The target is a LuxR family two-component transcriptional regulator from Sphingobacterium.

Target sequence: MKKVIIIEDHPIVVCNLKLGLHGYDGVEVVETYSSGKSLMNSTILEEIDVALLDINLPDLNGFEISKYLKSNFPSIKIIGISSFEDYEHISLLLENGADGYIVKGAKNSEMLDAIAKVIQGEQYFCNTTQHALDMKAVMGNKVPQLTKREKKLIELANSHPSLEFISQQLGEDLDSTASFYRLLVEKIDFYNMDVDITVPNGI

Starting minibinder sequence: MSEEERIKEFIKQSNENIDEFYERHGKDPKEHKFLIEQTKLFIKHLEDYEKRAKKEKDKEKKRKLKKIIKKGMKEFKEKLKALQ

This is the structural model for those sequences.
């Protein structure tokens, strides 16, 4: 029996993950957590084989949670899940102890395969993630560039700092836009980039 | 990915997950009850989207969202009825 926890704040994502995974290939989804705080208050982590970790949490970033789990419960295998395909986000998660990384929207069979592989001590990366890691190997640890969407987010926030306005201009819902903003700030801070961005109303 | 495309993908993925879970586990009373509860959650999620769509100022986006949500709602309600 493969004991799995899900750390994800969107109930719908949790629901789809549970439906897709629970009861398949010996997987048991034992518990779900909607925040880093709720995970840190858990009393069952010593029994867990795999954590499915969304890096877009409301209270702590997933990279900090990955570090917490590896430091305190090193036997837990961590698979990061995110809508971001940027090698910097993948690289940061791996530096904080993740054993695998899958982009949201992956097939259930791919997620089940990832769970099986990380339990065996292998790392798992989907094809998109592996391509990003290969690009990092070619480029090295050079200063990362801002993507077109990141530059647009900065421009919008600095000119009209409203989460609602930015959300409309990007074609994303408010929660996705807020997550994108927070991850961009983390990227800027982590790489010490010389970029100013205004905090939008509604964050 | 646009909001309309995300909602379409949610509906598609959720319908597939319901059908696959039922095929594998629908005979187990505990798993059947679980499936009913999750299908109800999908319906509630679309109801929340419907409320947000009513507030949309862009008339064309509002029309597209309402059409997608209406179709998805019908599909989930039919599945829920068949499960009960």
């Amino acid at each position: 029996m493969k004991k799995v926890i899900i750390i994800e704040d969107h109930p719908i994502v949790v629901c789809n993950l549970k439906l897709g995974l629970h009861g398949y290939d010996g997987v048991e989804v034992v518990e779900t957590y909607s925040s880093g705080k709720s995970l840190m208050n858990s009393t069952i982590l010593e029994e867990i084989d795999v954590a499915l970790l969304d890096i877009n949490l409301p209270d702590l970033n997933g990279f900090e949670i990955s570090k917490y789990l590896k430091s305190n419960f090193p036997s837990i295998k961590i698979i990061g899940i995110s809508s971001f395909e940027d090698y910097e986000h993948i690289s940061l998660l791996l530096e904080n102890g993740a054993d695998g990384y899958i982009v949201k929207g992956a097939k259930n069979s791919e997620m089940l395969d990832a769970i099986a592989k990380v339990i065996q001590g292998e790392q798992y990366f989907c094809n998109t993630t592996q391509h990003a890691l290969d690009m990092k190997a070619v480029m090295g640890n050079k200063v990362p560039q801002l993507t077109k969407r990141e530059k647009k987010l900065i421009e919008l926030a600095n000119s009209h700092p409203s989460l609602e306005f930015i959300s409309q201009q990007l074609g994303e819902d408010l929660d996705s836009t807020a997550s994108f903003y927070r991850l961009l700030v983390e990227k800027i801070d982590f790489y010490n980039m010389d970029v100013d961005i205004t905090v939008p109303n509604g964050i | 990915m646009s909001e309309e495309e995300r909602i379409k993908e949610f509906i598609k993925q959720s319908n597939e997950n319901i059908d696959e879970f039922y095929e594998r586990h629908g005979k187990d009373p505990k798993e059947h009850k679980f499936l009913i509860e999750q299908t109800k959650l999908f319906i509630k999620h679309l109801e929340d989207y419907e409320k947000r769509a009513k507030k949309e100022k862009d008339k064309e986006k509002k029309r597209k969202l309402k059409k997608i949500i209406k179709k998805g709602m019908k599909e989930f309600k039919e599945k829920l009825k068949a499960l009960q």

All structures and outcomes here are computed predictions, not measurements.

## R6L

Does the R6L variant gain or lose affinity compared with the starting design?

Prediction: It loses a great deal. Binder R6, in helix 1, only grazes target G171, yet with leucine there is no reliable pose. So slight a contact does not explain the loss.

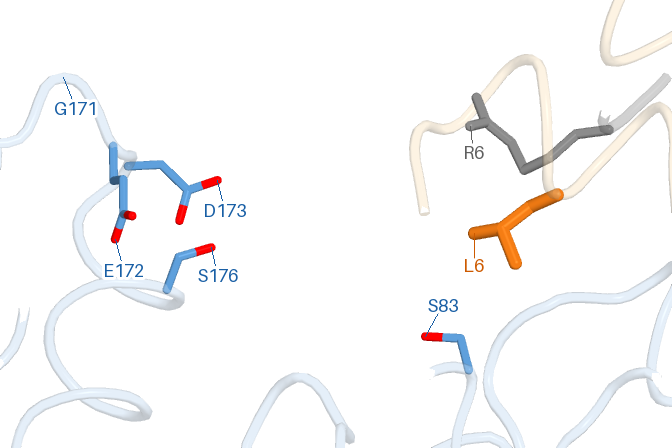
R6L, with the old side chain gray, the new one orange, and target residues including G171, E172 and D173 blue. In every panel, a dashed line is a polar contact in that particular model; a bond that most other predictions lack is treated as absent in the text.

## F21N

Consider F21N. Does it raise, lower or preserve binding?

Prediction: It preserves it. In helix 1, F21 lies against target L19 while its backbone hydrogen-bonds to target Y24. Asparagine keeps only the L19 contact, which suggests the ring is dispensable. The starting design remains the current lead.

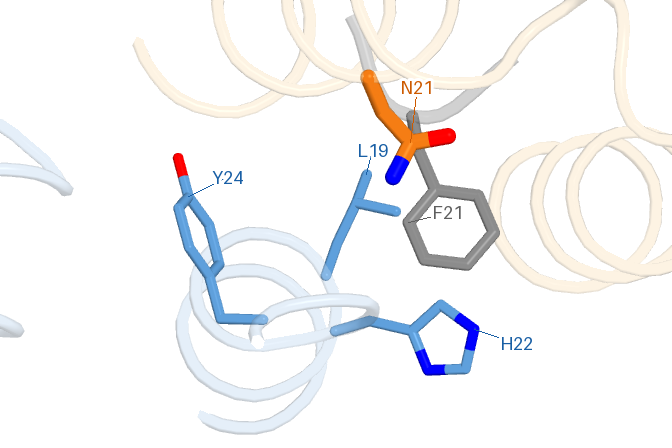
F21N beside target L19, H22 and Y24.

## F10H

Is F10H expected to enhance or reduce affinity?

Prediction: It should enhance it. This helix 1 position shifts its contact from target I12 to V13, and binder R6 gains a hydrogen bond to target S176, although binder E3 now approaches the like-charged target D173. A smaller, more polar ring may suit the site better. F10H becomes the current lead.

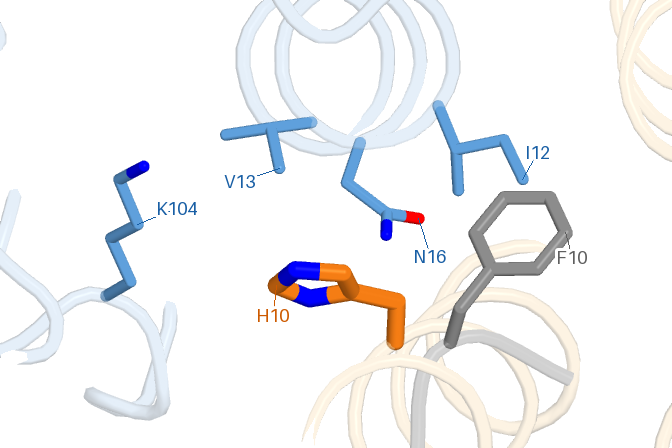
F10H with target I12, V13, N16 and K104.

## L35F

Should the L35F variant be considered a downgrade from the current lead?

Prediction: Yes, a large one. L35, in helix 2, rests against target L19, whereas phenylalanine finds no lasting contact. Binder N17 also loses a hydrogen bond to target N16. The bulkier ring probably fits poorly where leucine sits.

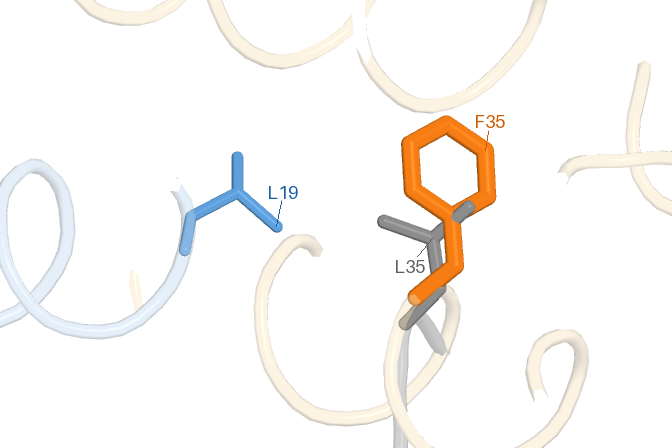
L35F beside target L19.

## E9F

Is E9F a neutral mutation as far as binding goes?

Prediction: Yes, neutral. E9, in helix 1, has no stable partner on the target. Phenylalanine reaches target G105, but binder R6 loses salt bridges to target E172 and D173 and its hydrogen bond to S176. These changes may cancel, and the mutation is not kept.

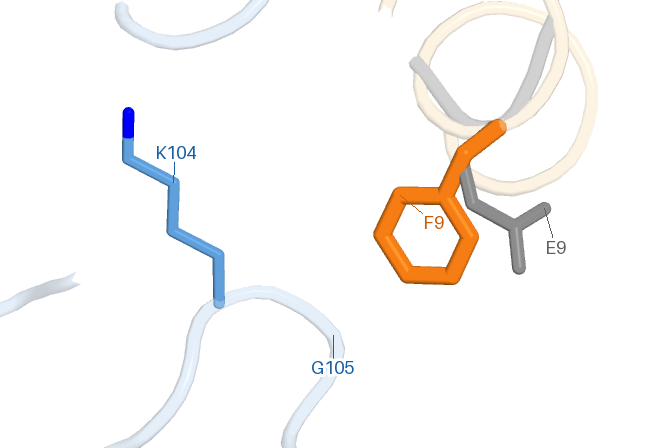
E9F near target K104 and G105.

## E31D

Does the E31D variant gain or lose affinity against the current lead?

Prediction: Neither; affinity is conserved. Either acid at this helix 2 position hydrogen-bonds to target H22, so the shorter one apparently suffices, even though binder L35 loses touch with target L19. The lead keeps E31.

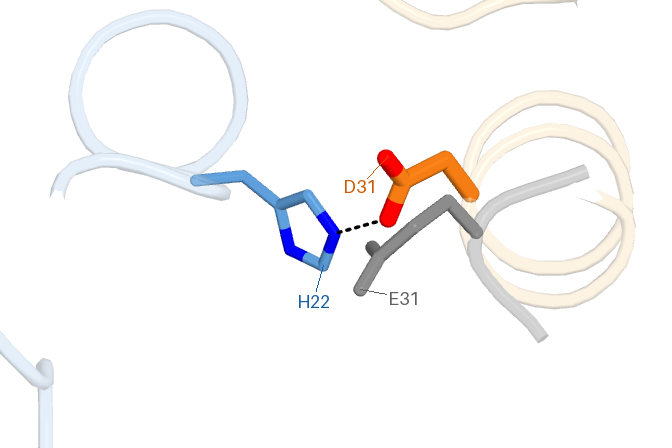
E31D beside target H22.

## I18A

Consider I18A. Does it raise, lower or preserve binding?

Prediction: It lowers it sharply. I18, in helix 1, only brushes target L19, but the alanine variant cannot be placed on the target with confidence. Direct contact explains little; isoleucine's bulk may instead support the binder's own helix packing.

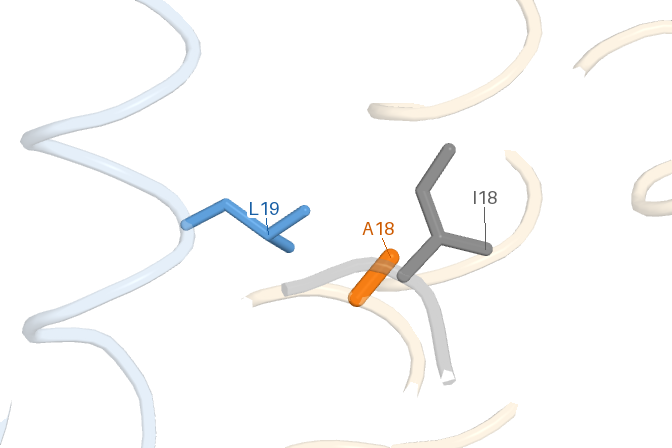
I18A near target L19.

## E3H

Is E3H expected to be affinity-enhancing or affinity-reducing?

Prediction: Neither. E3, early in helix 1, sits against the similarly negative target D173, while histidine makes no persistent contact. Any relief from repulsion may be offset by the loss of binder R6's salt bridge to D173. The lead is unchanged.

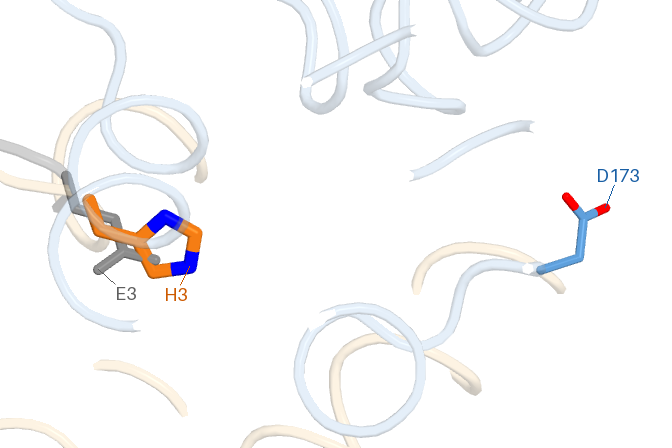
E3H near target D173.

## F42L

Does the F42L variant count as a downgrade from the current lead?

Prediction: No, it is an upgrade. In helix 2, F42 touches target I12, C15, N16 and L19; leucine touches only I12 and C15. Binder Q13 now meets target N16, and binder F21 and H25 settle against target Y24. Lost are the hydrogen bonds from binder N17 to target N16 and binder E20 to target N108, along with F21's contact with target H22.

The smaller side chain may let helix 1 seat better. F42L joins F10H in the current lead.

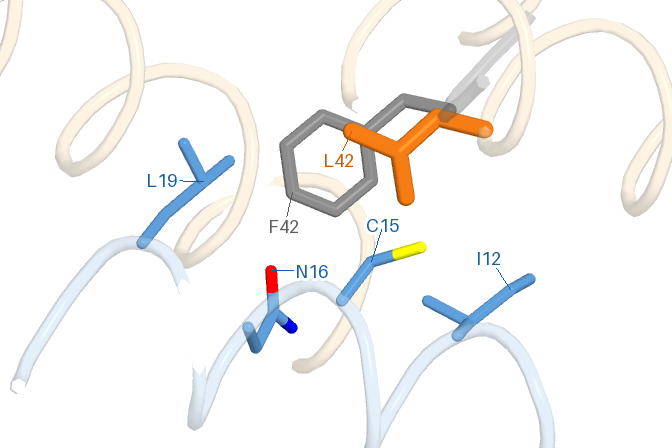
F42L with target I12, C15, N16 and L19.

## H10F

Is the reversion H10F neutral for binding?

Prediction: No, it is detrimental. Binder H10 contacts the target's own H10 and V13, and its backbone hydrogen-bonds to target N16. Phenylalanine retains only V13, and binder R6 loses its salt bridge to target E172. This again suggests a preference for polarity, and histidine stays.

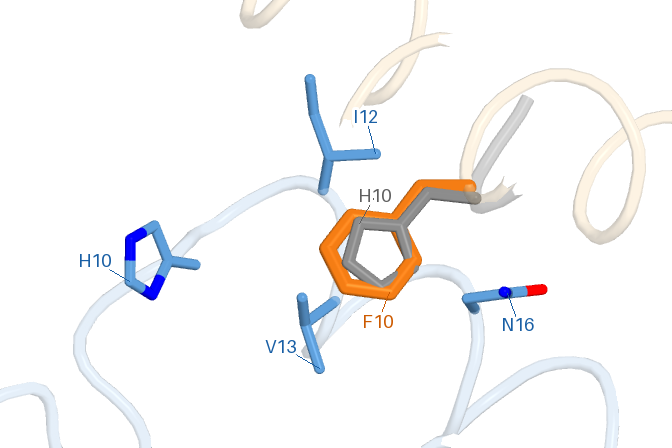
Binder H10F with target H10, I12, V13 and N16.

## N17L

Does the N17L variant gain or lose affinity relative to the current lead?

Prediction: It loses affinity. N17, in helix 1, hydrogen-bonds to target N108 and the backbone of target N16 while leaning on target L19. Leucine's side chain cannot form those bonds, and it meets target P11 in a different pose. Asparagine probably helps fix the binder's orientation.

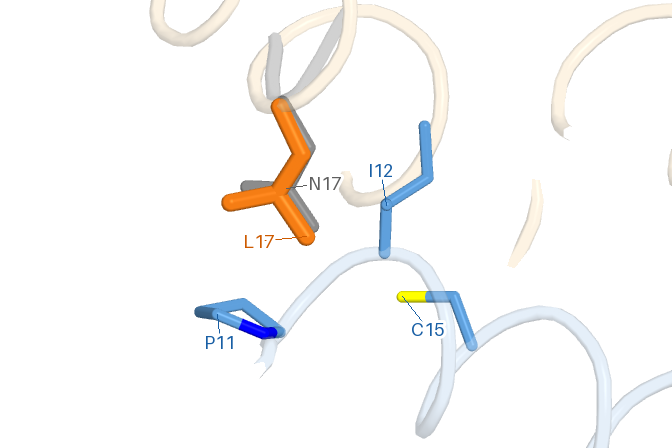
N17L near target P11, I12 and C15, with the old binder laid onto the new pose.

## S14A

Consider S14A. Is binding raised, lowered or preserved?

Prediction: It is preserved. This helix 1 position loses its side-chain hydrogen bond to target N16 but keeps the one from its backbone. Binder N17 gains a bond to N16, perhaps compensating. The lead retains serine.

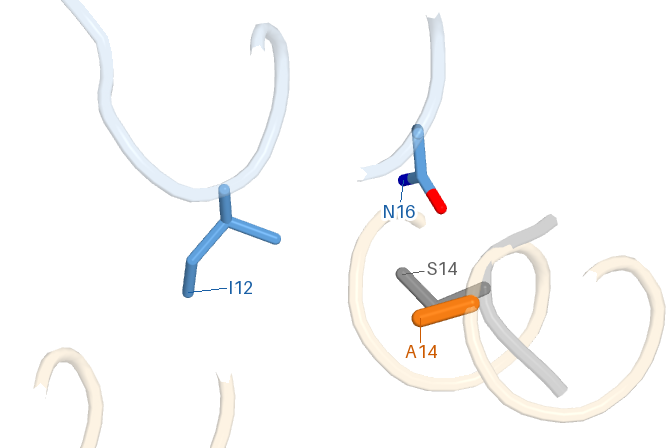
S14A beside target I12 and N16.

## H10N

Is H10N expected to enhance or reduce affinity?

Prediction: Neither. Asparagine gives up histidine's packing against target H10 and V13 but keeps the backbone hydrogen bond to target N16, which phenylalanine loses. That bond, or polarity itself, may matter more than a ring. The lead retains histidine.

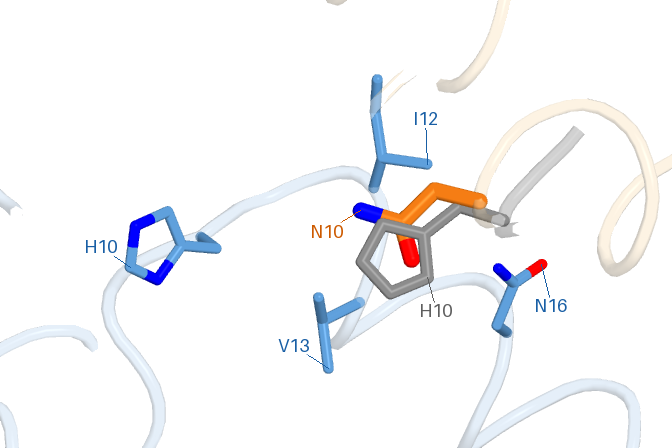
Binder H10N with target H10, I12, V13 and N16.

## H45Y

Is the H45Y variant a step down from the current lead?

Prediction: No, essentially a lateral move. In helix 2, tyrosine keeps histidine's contact with target P11 and adds I12. Binder H10 and L41 pick up target I12 and C15 respectively, while binder L46 loses I12. The rearranged packing brings no clear benefit and is not adopted.

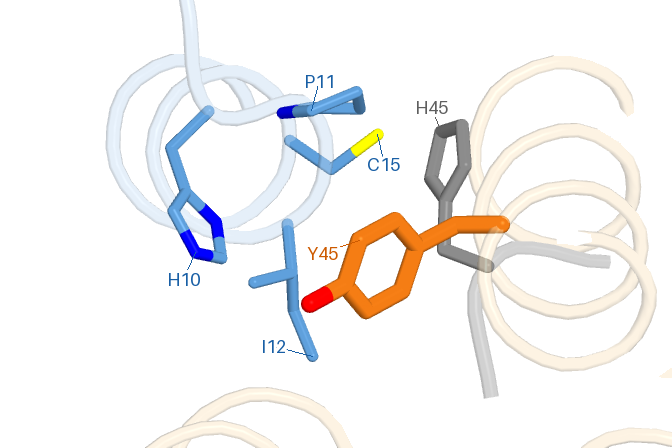
H45Y with target H10, P11, I12 and C15.

## N17W

Is N17W neutral as far as binding goes?

Prediction: No, it is strongly detrimental. Asparagine's hydrogen bonds to target N16 and N108 disappear, and tryptophan lies against target P11 and C15 in an altered pose. As with leucine, hydrophobic contact seems a poor substitute, and the extra bulk may deepen the loss.

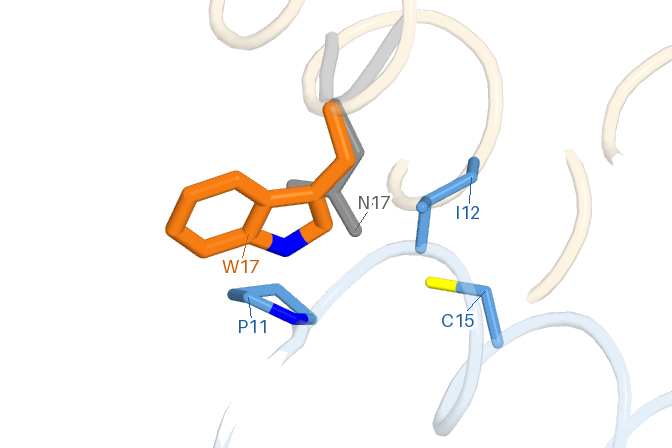
N17W near target P11, I12 and C15, with the old binder superimposed on the new pose.

## E31L

Does the E31L variant gain or lose affinity compared with the current lead?

Prediction: It gains affinity. In this background, glutamate and leucine alike only skim target H22 from helix 2, so the contacts do not explain the gain. Removing a charge or stabilizing the helix might contribute. E31L is carried forward.

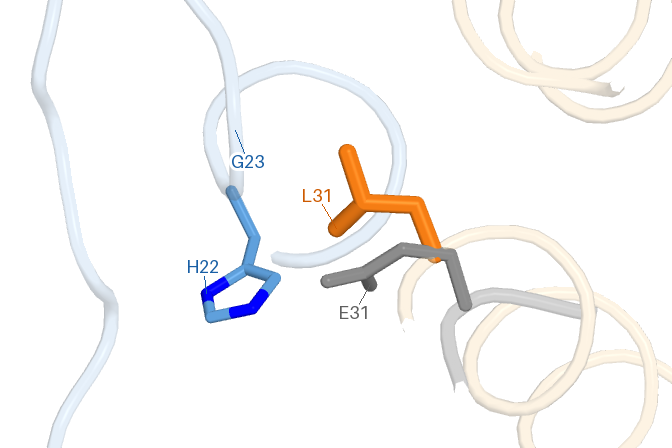
E31L beside target H22 and G23.

## What does this target want from a binder?

The best design overall is F10H/E31L/F42L, predicted to bind far better than the start, with a confidently modelled interface.

Final sequence: MSEEERIKEHIKQSNENIDEFYERHGKDPKLHKFLIEQTKLLIKHLEDYEKRAKKEKDKEKKRKLKKIIKKGMKEFKEKLKALQ

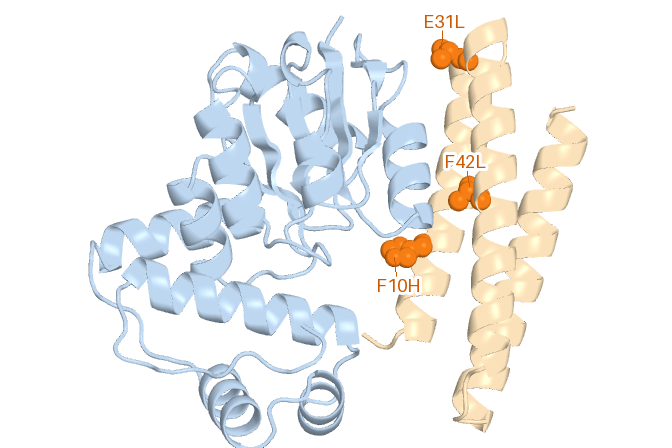
The final complex, with the target pale blue, the binder pale orange and the F10H/E31L/F42L side chains as orange spheres.

The predictions favor a polar center on helix 1, where binder H10, Q13, S14 and N17 gather around target N16. Position 17 does best with asparagine, position 10 prefers histidine or asparagine to phenylalanine, and position 14 tolerates alanine. On either side, binder R6 pairs with target D173, and binder F21, R24 and H25 lie against target Y24.

On helix 2, they favor leucine over phenylalanine at position 42, facing target I12 and C15, and at 35, and leucine over glutamate at 31. Binder F34 and Q38 cover target K18 and its neighbors, while histidine or tyrosine at 45 meets target P11.

The predictions argue against leucine or tryptophan at binder position 17, and against R6L and I18A, which show that a residue making little contact with the target can still be costly to replace.